Mutating a minibinder against a bacterial thiamine ABC transporter ATP-binding protein

Target sequence: MIEIKKLHIALDDWQLTADLSLAQGQFCALIGPSGAGKSTILNAIAGFLPIGPGQIRINGQDLAPLPPAARPVAMLFQEHNLFAHMSIADNVALGINPSLKLTVAEQGAVAEALDQVGLTDMGNRLPRALSGGQRQRASLARAMLRKKDVLLLDEPFAALGPALRKEMLALVADLSRQNGQTVIMVTHHPEDAKIASDITALVDEGHIAQCGRTDAVFASPCEALKRYLGL

Starting binder sequence: MDIFEVLMRRYQNLSRKGLATREEASKFRQALYELSNLLAELEEIDDDDDDDDDYRRAIRLIRETVNEIERLFREVERRR

Computed backbone of the complex, before any changes:
């Protein structure tokens, strides 16, 4: 599904190298210290960093020549950019039809997406009428409606309190599983990996130091992971 | 070179040099991602239906997104 082979990114005096393979429907958590390269991997997949030919493939398709919108990825950012002058329903509808001239079926899909993220009957509100957590739910609904094969989560729900963050992570994992999506999540919280992921990869000092099933990785952590966890 | 490619290259250069804070870089990426989606969808709007309103709405959203990206660039430049 996702094949990262000999990925190499050089930024000034810093570099990343990475190899990672994910099967369809797997949920991968990238964990590790700040500055280690977690977001660099995510941004390379999303199209924000140039990559070499064949370094990243999704379902056999080389991503290198593709701009972000042409990639089979939907991305959820740590911060949300809802258009302040548009209702929540209209913001979410951008995920399915940017003209906002929706068929009856598309209107139903928007309503269902709002319901799935716990914003039932809130579609007519403007973003300023929602809490930060509710705005994050709206952005999730928009991302899910794009119906891309791969979902990229860049420190999702970091501004939420622990209980709500756990709830939202479980929701994303359930929704992505229902849609058959493959997920890569960057997080600073190892517990997020335990909640939501099948695969955990430790990114340390510009490389993947350990990768495997989440339960196995935490049961037998390498030295770099022990240091990251404070063990 | 189209407007997306120009803005993306400016962002990539600024990011490589470490001139944006982590928070600013995230806002740049979010806005660039949205711009890429809006531009791709604009190419799919059928001009022979009710396209004047749809086309104008898409252009307005694109302009708003470009303006946000330019605002972020000005904010980074102000610190110099």
């Amino acid at each position: 599904m996702i094949e990262i082979k000999k990925l190499h990114i050089a930024l000034d005096d810093w570099q990343l190298t990475a190899d990672l393979s994910l099967a369809q429907g797997q949920f991968c958590a990238l964990i590790g210290p700040s500055g280690a390269g977690k977001s660099t991997i995510l941004n390379a997949i999303a199209g924000f960093l140039p990559i070499g030919p064949g370094q990243i493939r999704i379902n056999g398709q080389d991503l290198a020549p593709l701009p972000p919108a042409a990639r089979p990825v939907a991305m959820l950012f740590q911060e949300h950019n809802l258009f302040a002058h548009m209702s929540i329903a209209d913001n979410v509808a951008l995920g399915i039809n940017p003209s906002l001239k929706l068929t009856v079926a598309e209107q139903g899909a928007v309503a269902e997406a709002l319901d799935q993220v716990g914003l039932t009957d809130m579609g007519n509100r403007l973003p300023r009428a929602l809490s930060g957590g509710q705005r994050q739910r709206a952005s999730l609904a928009r991302a899910m409606l794009r119906k891309k094969d791969v979902l990229l989560l860049d420190e999702p729900f970091a501004a939420l309190g622990p209980a709500l963050r756990k709830e939202m992570l479980a929701l994303v994992a359930d929704l992505s599983r229902q849609n058959g999506q493959t997920v890569i999540m960057v997080t600073h919280h190892p517990e997020d990996a335990k909640i939501a992921s099948d695969i955990t990869a430790l990114v340390d000092e510009g490389h993947i130091a350990q990768c495997g099933r989440t339960d196995a990785v935490f049961a037998s952590p390498c030295e770099a992971l022990k240091r990251y966890l404070g063990l | 070179m189209d407007i997306f490619e120009v803005l993306m290259r400016r962002y990539q250069n600024l990011s490589r040099k470490g001139l944006a804070t982590r928070e600013e870089a995230s806002k740049f990426r979010q806005a660039l991602y949205e711009l890429s989606n809006l531009l791709a969808e604009l190419e799919e709007i059928d001009d022979d239906d009710d396209d004047d309103d749809d086309y104008r709405r898409a252009i307005r959203l694109i302009r708003e997104t470009v303006n946000e990206i330019e605002r972020l660039f000005r904010e980074v430049e102000r610190r110099r």

All structures and binding effects here are computed predictions, and experiments might show something different.

1. Q: What does Gln30Pro + Tyr33Trp, in the binder's second helix, do? A: The candidate scores far below the starting design, which is kept. Gln30 originally hydrogen bonds to the backbone of target Glu79 and Asn81, and Tyr33 to that of target Met75. The mutant cannot be placed reliably, so its contacts are unknown. Proline can strain a helix and tryptophan needs more room, but neither can be blamed individually.

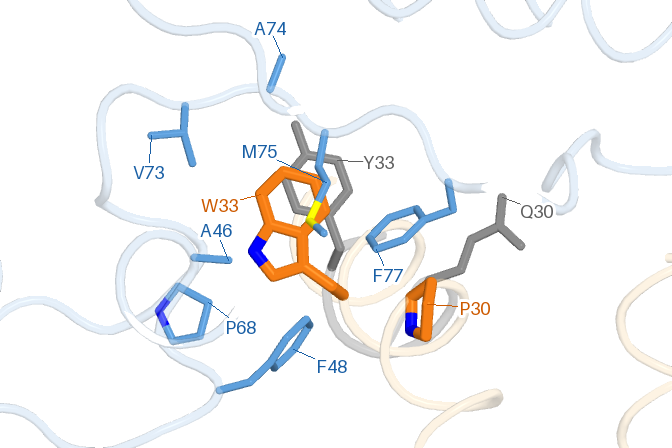
Gln30Pro + Tyr33Trp near target Phe48, Met75 and Phe77, with old side chains gray, new ones orange and target residues blue. In every panel, a dashed line is a polar contact in that particular model; only those that persist from model to model count as bonds in the text.

2. Q: How does Asn37His + Ala58Val, in helices 2 and 3, fare? A: It is a better predicted binder and becomes the best design so far. Asn37 only rested against target Arg146, whereas His37 also hydrogen bonds to it and reaches target Ala69. Val58 meets target Ser99, where alanine had no lasting contact. Both larger side chains plausibly fill space at the interface.

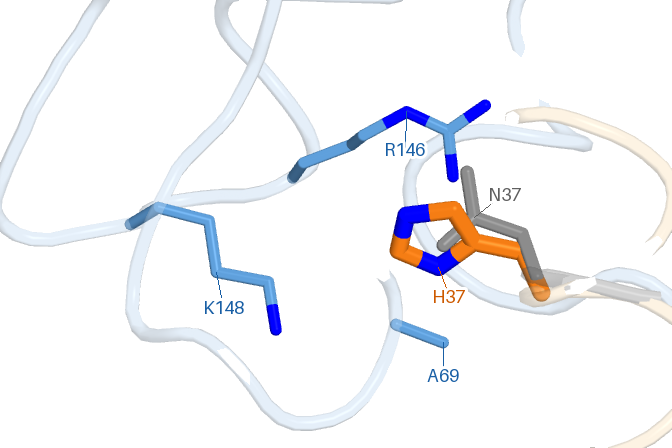
Asn37His with target Ala69, Arg146 and Lys148.

3. Q: What follows from Arg22Leu + Arg29Leu + Glu34Asp, all in helix 2? A: The predicted effect is strongly negative, and the mutations are dropped. Arg22, Arg29 and Glu34 formed salt bridges with target Glu155, Asp154 and Arg146, respectively, and all are lost. Leu29 still lies against target Phe48 and Phe77 but cannot keep arginine's hydrogen bond to target Asn43, while the shorter Asp34 scarcely reaches the target. The combined loss of polar pairing is a likely cause.

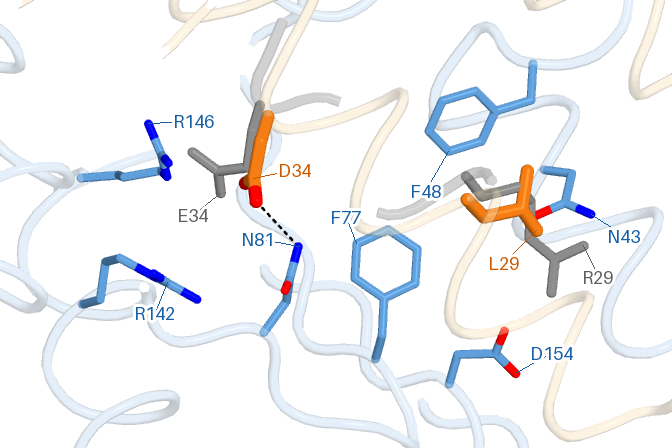
Arg29Leu + Glu34Asp with target Asn43, Phe48, Arg146 and Asp154.

4. Q: How does Lys17Arg + Ser26Asp + Glu64Val, one mutation per helix, compare? A: It is predicted to be neutral and is not adopted. Arg17, like lysine, only grazes target Asp12. Asp26 gains a hydrogen bond to the backbone of target Glu79 but sits near the like charge of target Asp154. Val64 settles against target Phe83, while binder Tyr33 loses its hold on target Met75. Gains and losses may cancel.

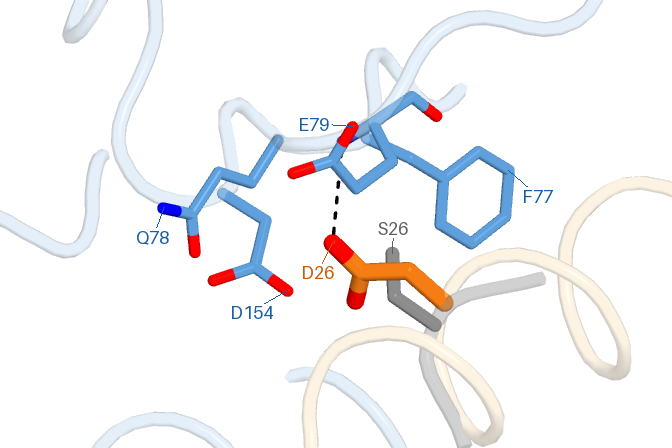
Ser26Asp with target Phe77, Gln78, Glu79 and Asp154.

5. Q: What about Leu32Gln + Leu38Asn + Leu61Phe, in helices 2 and 3? A: It comes out far behind in the prediction and is discarded. Leu32 and Leu38 had only marginal target contact, and Leu61 lay against target Phe83. No dependable binding arrangement emerges for the mutant, so its contacts offer no explanation. Polar replacements for leucine might destabilize the binder's helical bundle, or phenylalanine might crowd the interface.

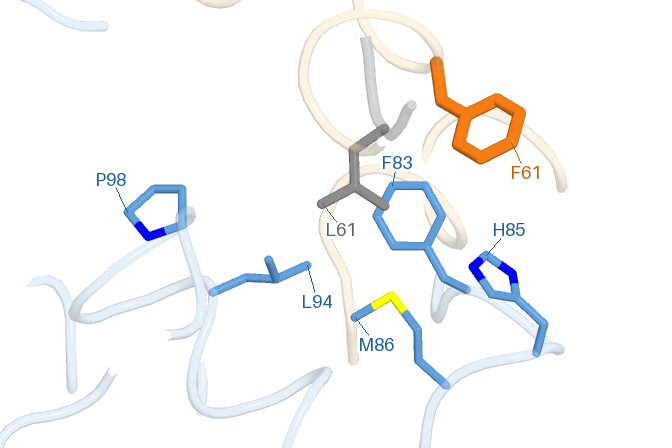
Leu61Phe, laid onto the earlier design's pose, with target Phe83, His85 and Met86.

6. Q: What is the effect of Glu41Ala + Asp54Glu, in helices 2 and 3? A: The pair is predicted to be beneficial and is carried forward. Ala41 keeps the contact with target Pro98 using a small, uncharged side chain. Glu54 stays against target Ser99 and Lys101 and adds a hydrogen bond to that serine. Its longer reach may help, as may removing a charge beside the nonpolar proline.

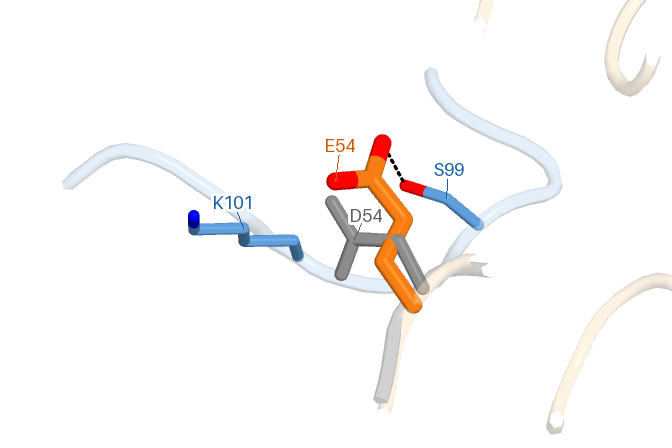
Asp54Glu with target Ser99 and Lys101.

7. Q: Where does Ser36Glu + Ala41Leu, both in helix 2, stand? A: It scores far below the best design so far and is rejected. Ser36 sat against target Pro68 and Ala69, hydrogen bonding to the latter's backbone, and Ala41 met target Pro98. The mutant's placement is too uncertain to assign contacts. Both replacements are bulkier, so crowding at either site is possible.

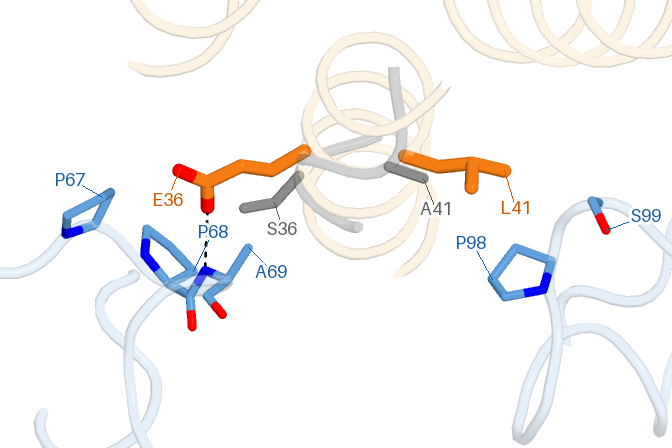
Ser36Glu + Ala41Leu with target Pro68, Ala69 and Pro98.

8. Q: What happens with Gln30Asn + Ala41Leu? A: This is a poorer predicted binder, so neither mutation stays. Asn30 keeps glutamine's contacts with target Phe77 and Asn81, but its hydrogen bond moves from the backbone of target Asn81 to that of Glu79. Leu41 still meets target Pro98, while binder Val58 leaves target Ser99. Because Leu41 can be accommodated here, Ser36Glu seems the likelier source of candidate 7's larger drop.

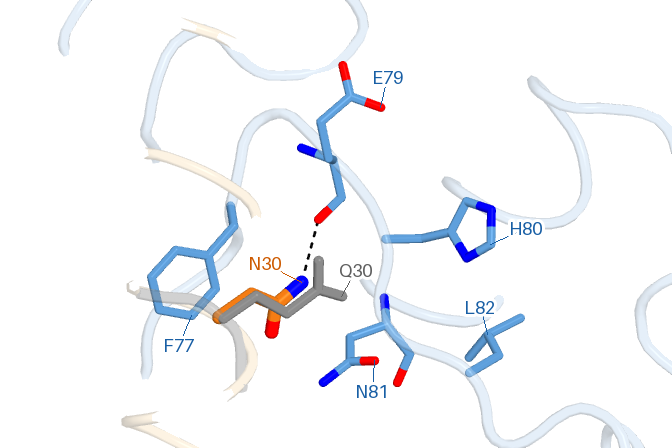
Gln30Asn with target Phe77, Glu79 and Asn81.

9. Q: How does Arg22Lys + Thr65Ser, in helices 2 and 3, perform? A: It scores about level with the best design so far, which stays. Lys22 gives up arginine's salt bridge to target Glu155, and Ser65 brushes target Phe83 just as threonine did. That salt bridge therefore appears dispensable, which points toward positions 29 and 34 in candidate 3.

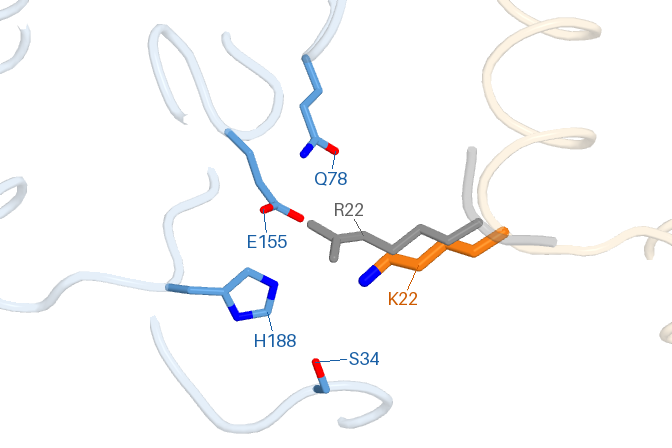
Arg22Lys with target Ser34, Glu155 and His188.

10. Q: What does Phe4Gly + Arg29Met, in helices 1 and 2, do? A: It is predicted to be strongly deleterious and is set aside. Gly4 loses the ring that lay on target Pro68. Met29 touches target Asn43, Phe48 and Phe77 but lacks arginine's hydrogen bond to target Asn43 and salt bridge to target Asp154. Binder Ser36 also separates from target Ala69. Either mutation could be responsible, and glycine may additionally loosen its helix.

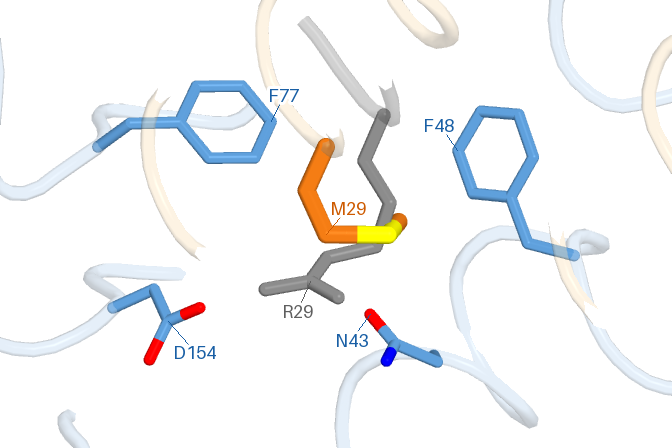
Arg29Met with target Asn43, Phe48, Phe77 and Asp154.

11. Q: How does Ser15Val + Arg16Ile + Gln30Pro, in helices 1 and 2, fare? A: It comes out ahead in the prediction and becomes the best design so far. Where Arg16 hardly engaged, Ile16 nestles against target Leu11 and Pro50, and its backbone hydrogen bonds to that of target Asp12. Val15 makes only glancing contact. Pro30 preserves the contacts with target Phe77 and Asn81, bonding to the latter through its own backbone. Elsewhere, binder Asp51 gains a salt bridge to target Lys101, while binder Arg22 and Arg29 lose theirs. The new nonpolar fit at position 16 may drive the gain, though it is not tested alone. Gln30Pro, also present in candidate 1, is evidently tolerated here.

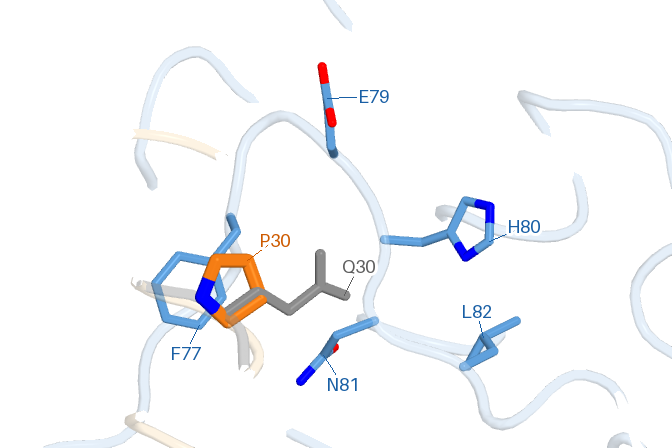
Gln30Pro with target Phe77, Glu79 and Asn81.

12. Q: What comes of Asp2Asn + Tyr33Trp, at the N-terminus and in helix 2? A: The predicted effect is neutral, and the pair is not kept. Position 2 has no persistent target contact either way. Tyr33 lies among target Phe48, Pro68, Met75, Phe77 and Arg146, hydrogen bonding to the backbones of target Val73 and Met75. Trp33 loses those bonds but spreads onto target Ala46, Val73 and Ala74, apparently an even trade. This candidate contains both mutations of candidate 1, so their effect seems to depend on the surrounding sequence.

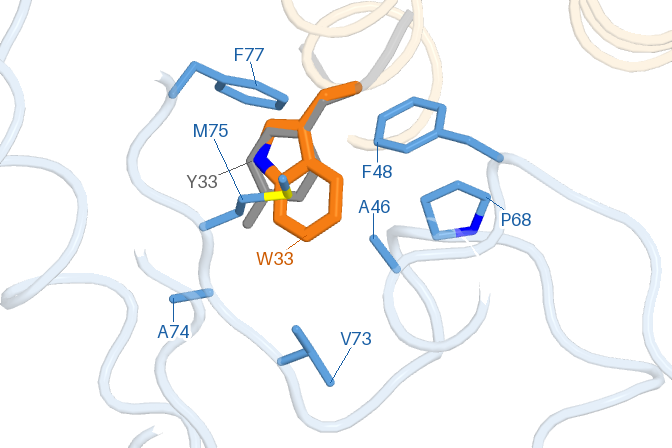
Tyr33Trp with target Ala46, Phe48, Val73 and Met75.

13. Q: What about Arg29Phe + Glu34Lys + Glu64Leu, in helices 2 and 3? A: It is a much poorer predicted binder and is dropped. Phe29 adds contact with target Ala46 and Met75 but forfeits the hydrogen bond to target Asn43. Lys34 bonds to target Asn81 in place of the salt bridge with target Arg146, and Leu64 loses a hydrogen bond to target His85. Extra nonpolar contact seemingly cannot repay these losses, and reversing the charge near the target's arginine may add repulsion.

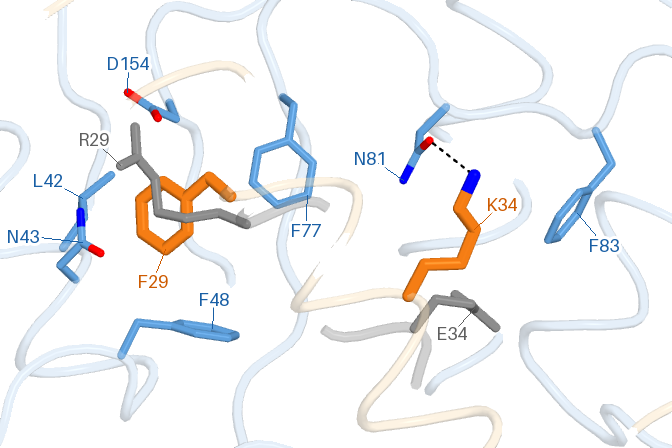
Arg29Phe + Glu34Lys with target Asn43, Phe48, Asn81 and Phe83.

14. Q: How does Tyr33Trp + Arg57Thr, in helices 2 and 3, compare? A: It comes out about even in the prediction, leaving the best design so far in place. Trp33 again exchanges hydrogen bonds for broader contact. Thr57 loses arginine's hydrogen bond to the backbone of target Ser99 but touches both that residue and target Leu100, suggesting that this loop does not require a long, positive side chain.

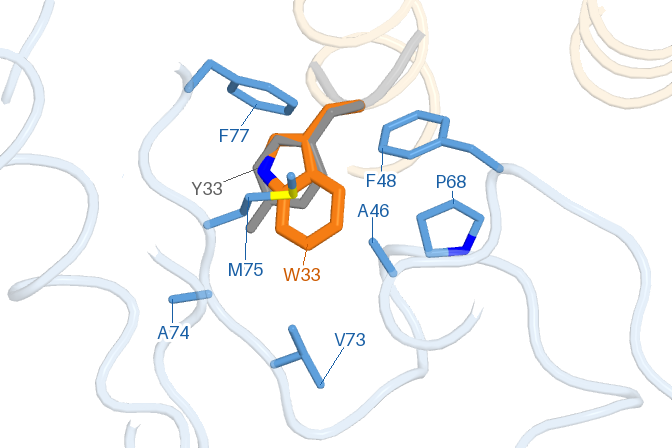
Tyr33Trp with target Phe48, Pro68, Met75 and Phe77.

15. Q: What is the result of Tyr33Trp + Asp53Glu? A: It is predicted to be neutral and is not carried forward. Position 53, in helix 3, makes no stable target contact with either acid, and Trp33 occupies tyrosine's site as before. With the accompanying mutation off the interface, the two aromatic residues look roughly interchangeable in this background.

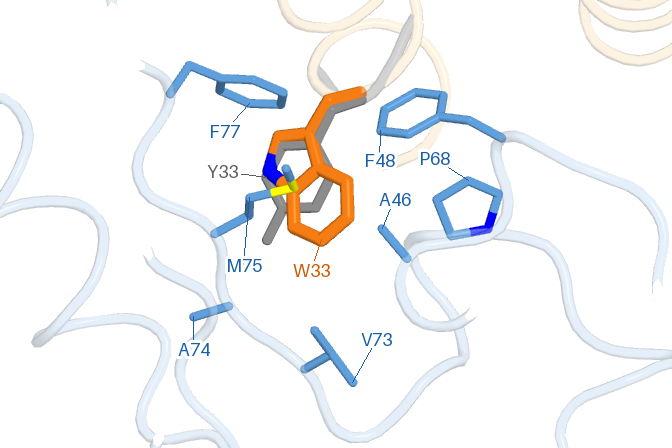
Tyr33Trp with target Val73, Ala74, Met75 and Phe77.

16. Q: What does Tyr33Trp + Asp53Glu + Arg57Thr give? A: It scores about the same as the best design so far, which is retained. The new side chains repeat their behavior in candidates 14 and 15. Hydrogen bonds from binder His37 to target Arg146 and from binder Glu54 to target Ser99 disappear, so neither seems essential here, although each first appeared in an improved design.

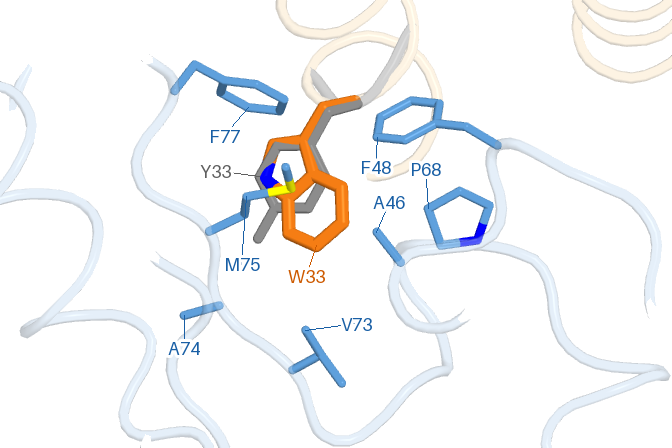
Tyr33Trp with target Ala46, Phe48, Pro68 and Phe77.

17. Q: Where does Pro30Ile + Tyr33Trp stand? A: Predicted binding is essentially unchanged, and the pair is not adopted. Ile30 keeps proline's contacts with target Phe77 and Asn81 and adds target Glu79, but loses the backbone hydrogen bond. Trp33 covers much the same patch as before. Binder Glu34 loses its salt bridge to target Arg146, which suggests that this loss alone does not explain candidates 3 and 13.

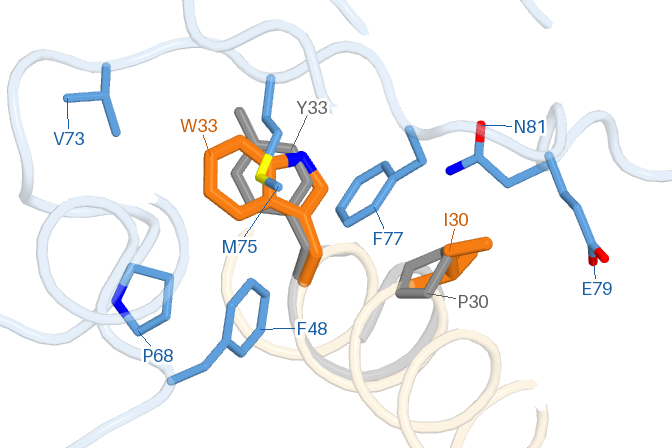
Pro30Ile + Tyr33Trp with target Phe48, Phe77, Glu79 and Asn81.

The best design overall is candidate 11, a far better predicted binder than the start, with a confidently modelled interface. It carries Ser15Val + Arg16Ile + Gln30Pro + Asn37His + Glu41Ala + Asp54Glu + Ala58Val.

Final binder sequence: MDIFEVLMRRYQNLVIKGLATREEASKFRPALYELSHLLAALEEIDDDDDDDDEYRRVIRLIRETVNEIERLFREVERRR

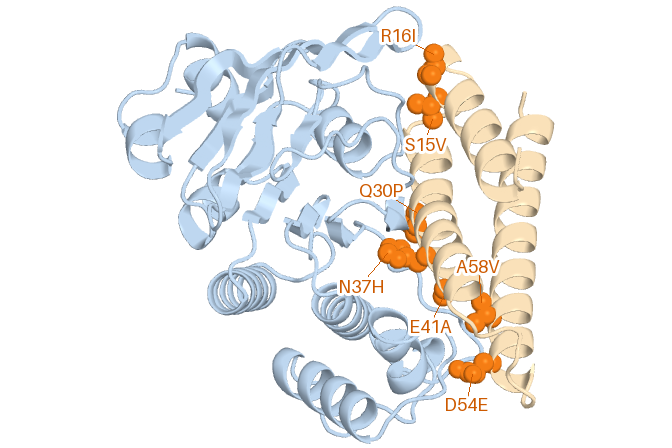
The whole final complex, with the target pale blue, the binder pale orange and side chains that differ from the start as orange spheres.

The predictions favor an interface centered on binder helix 2. Position 33 suits tyrosine or, in the improved background, tryptophan against target Phe48, Met75 and Phe77. Around it, they favor Arg29 bonding to target Asn43, Glu34 and His37 facing target Arg146, proline or isoleucine at 30, and small side chains at 36 and 41. On the flanks, they favor nonpolar Phe4 and Ile16 against target Pro68 and Leu11, respectively, Glu54 and Val58 beside target Ser99, and Leu61 on target Phe83.

The predictions disfavor combinations that make binder position 29 nonpolar, shorten Glu34 or reverse its charge, enlarge positions 36 or 41, remove Phe4's ring, or pair polar replacements for Leu32 and Leu38 with a bulkier residue at 61. Because every candidate changes several residues, these preferences for individual positions remain inferences.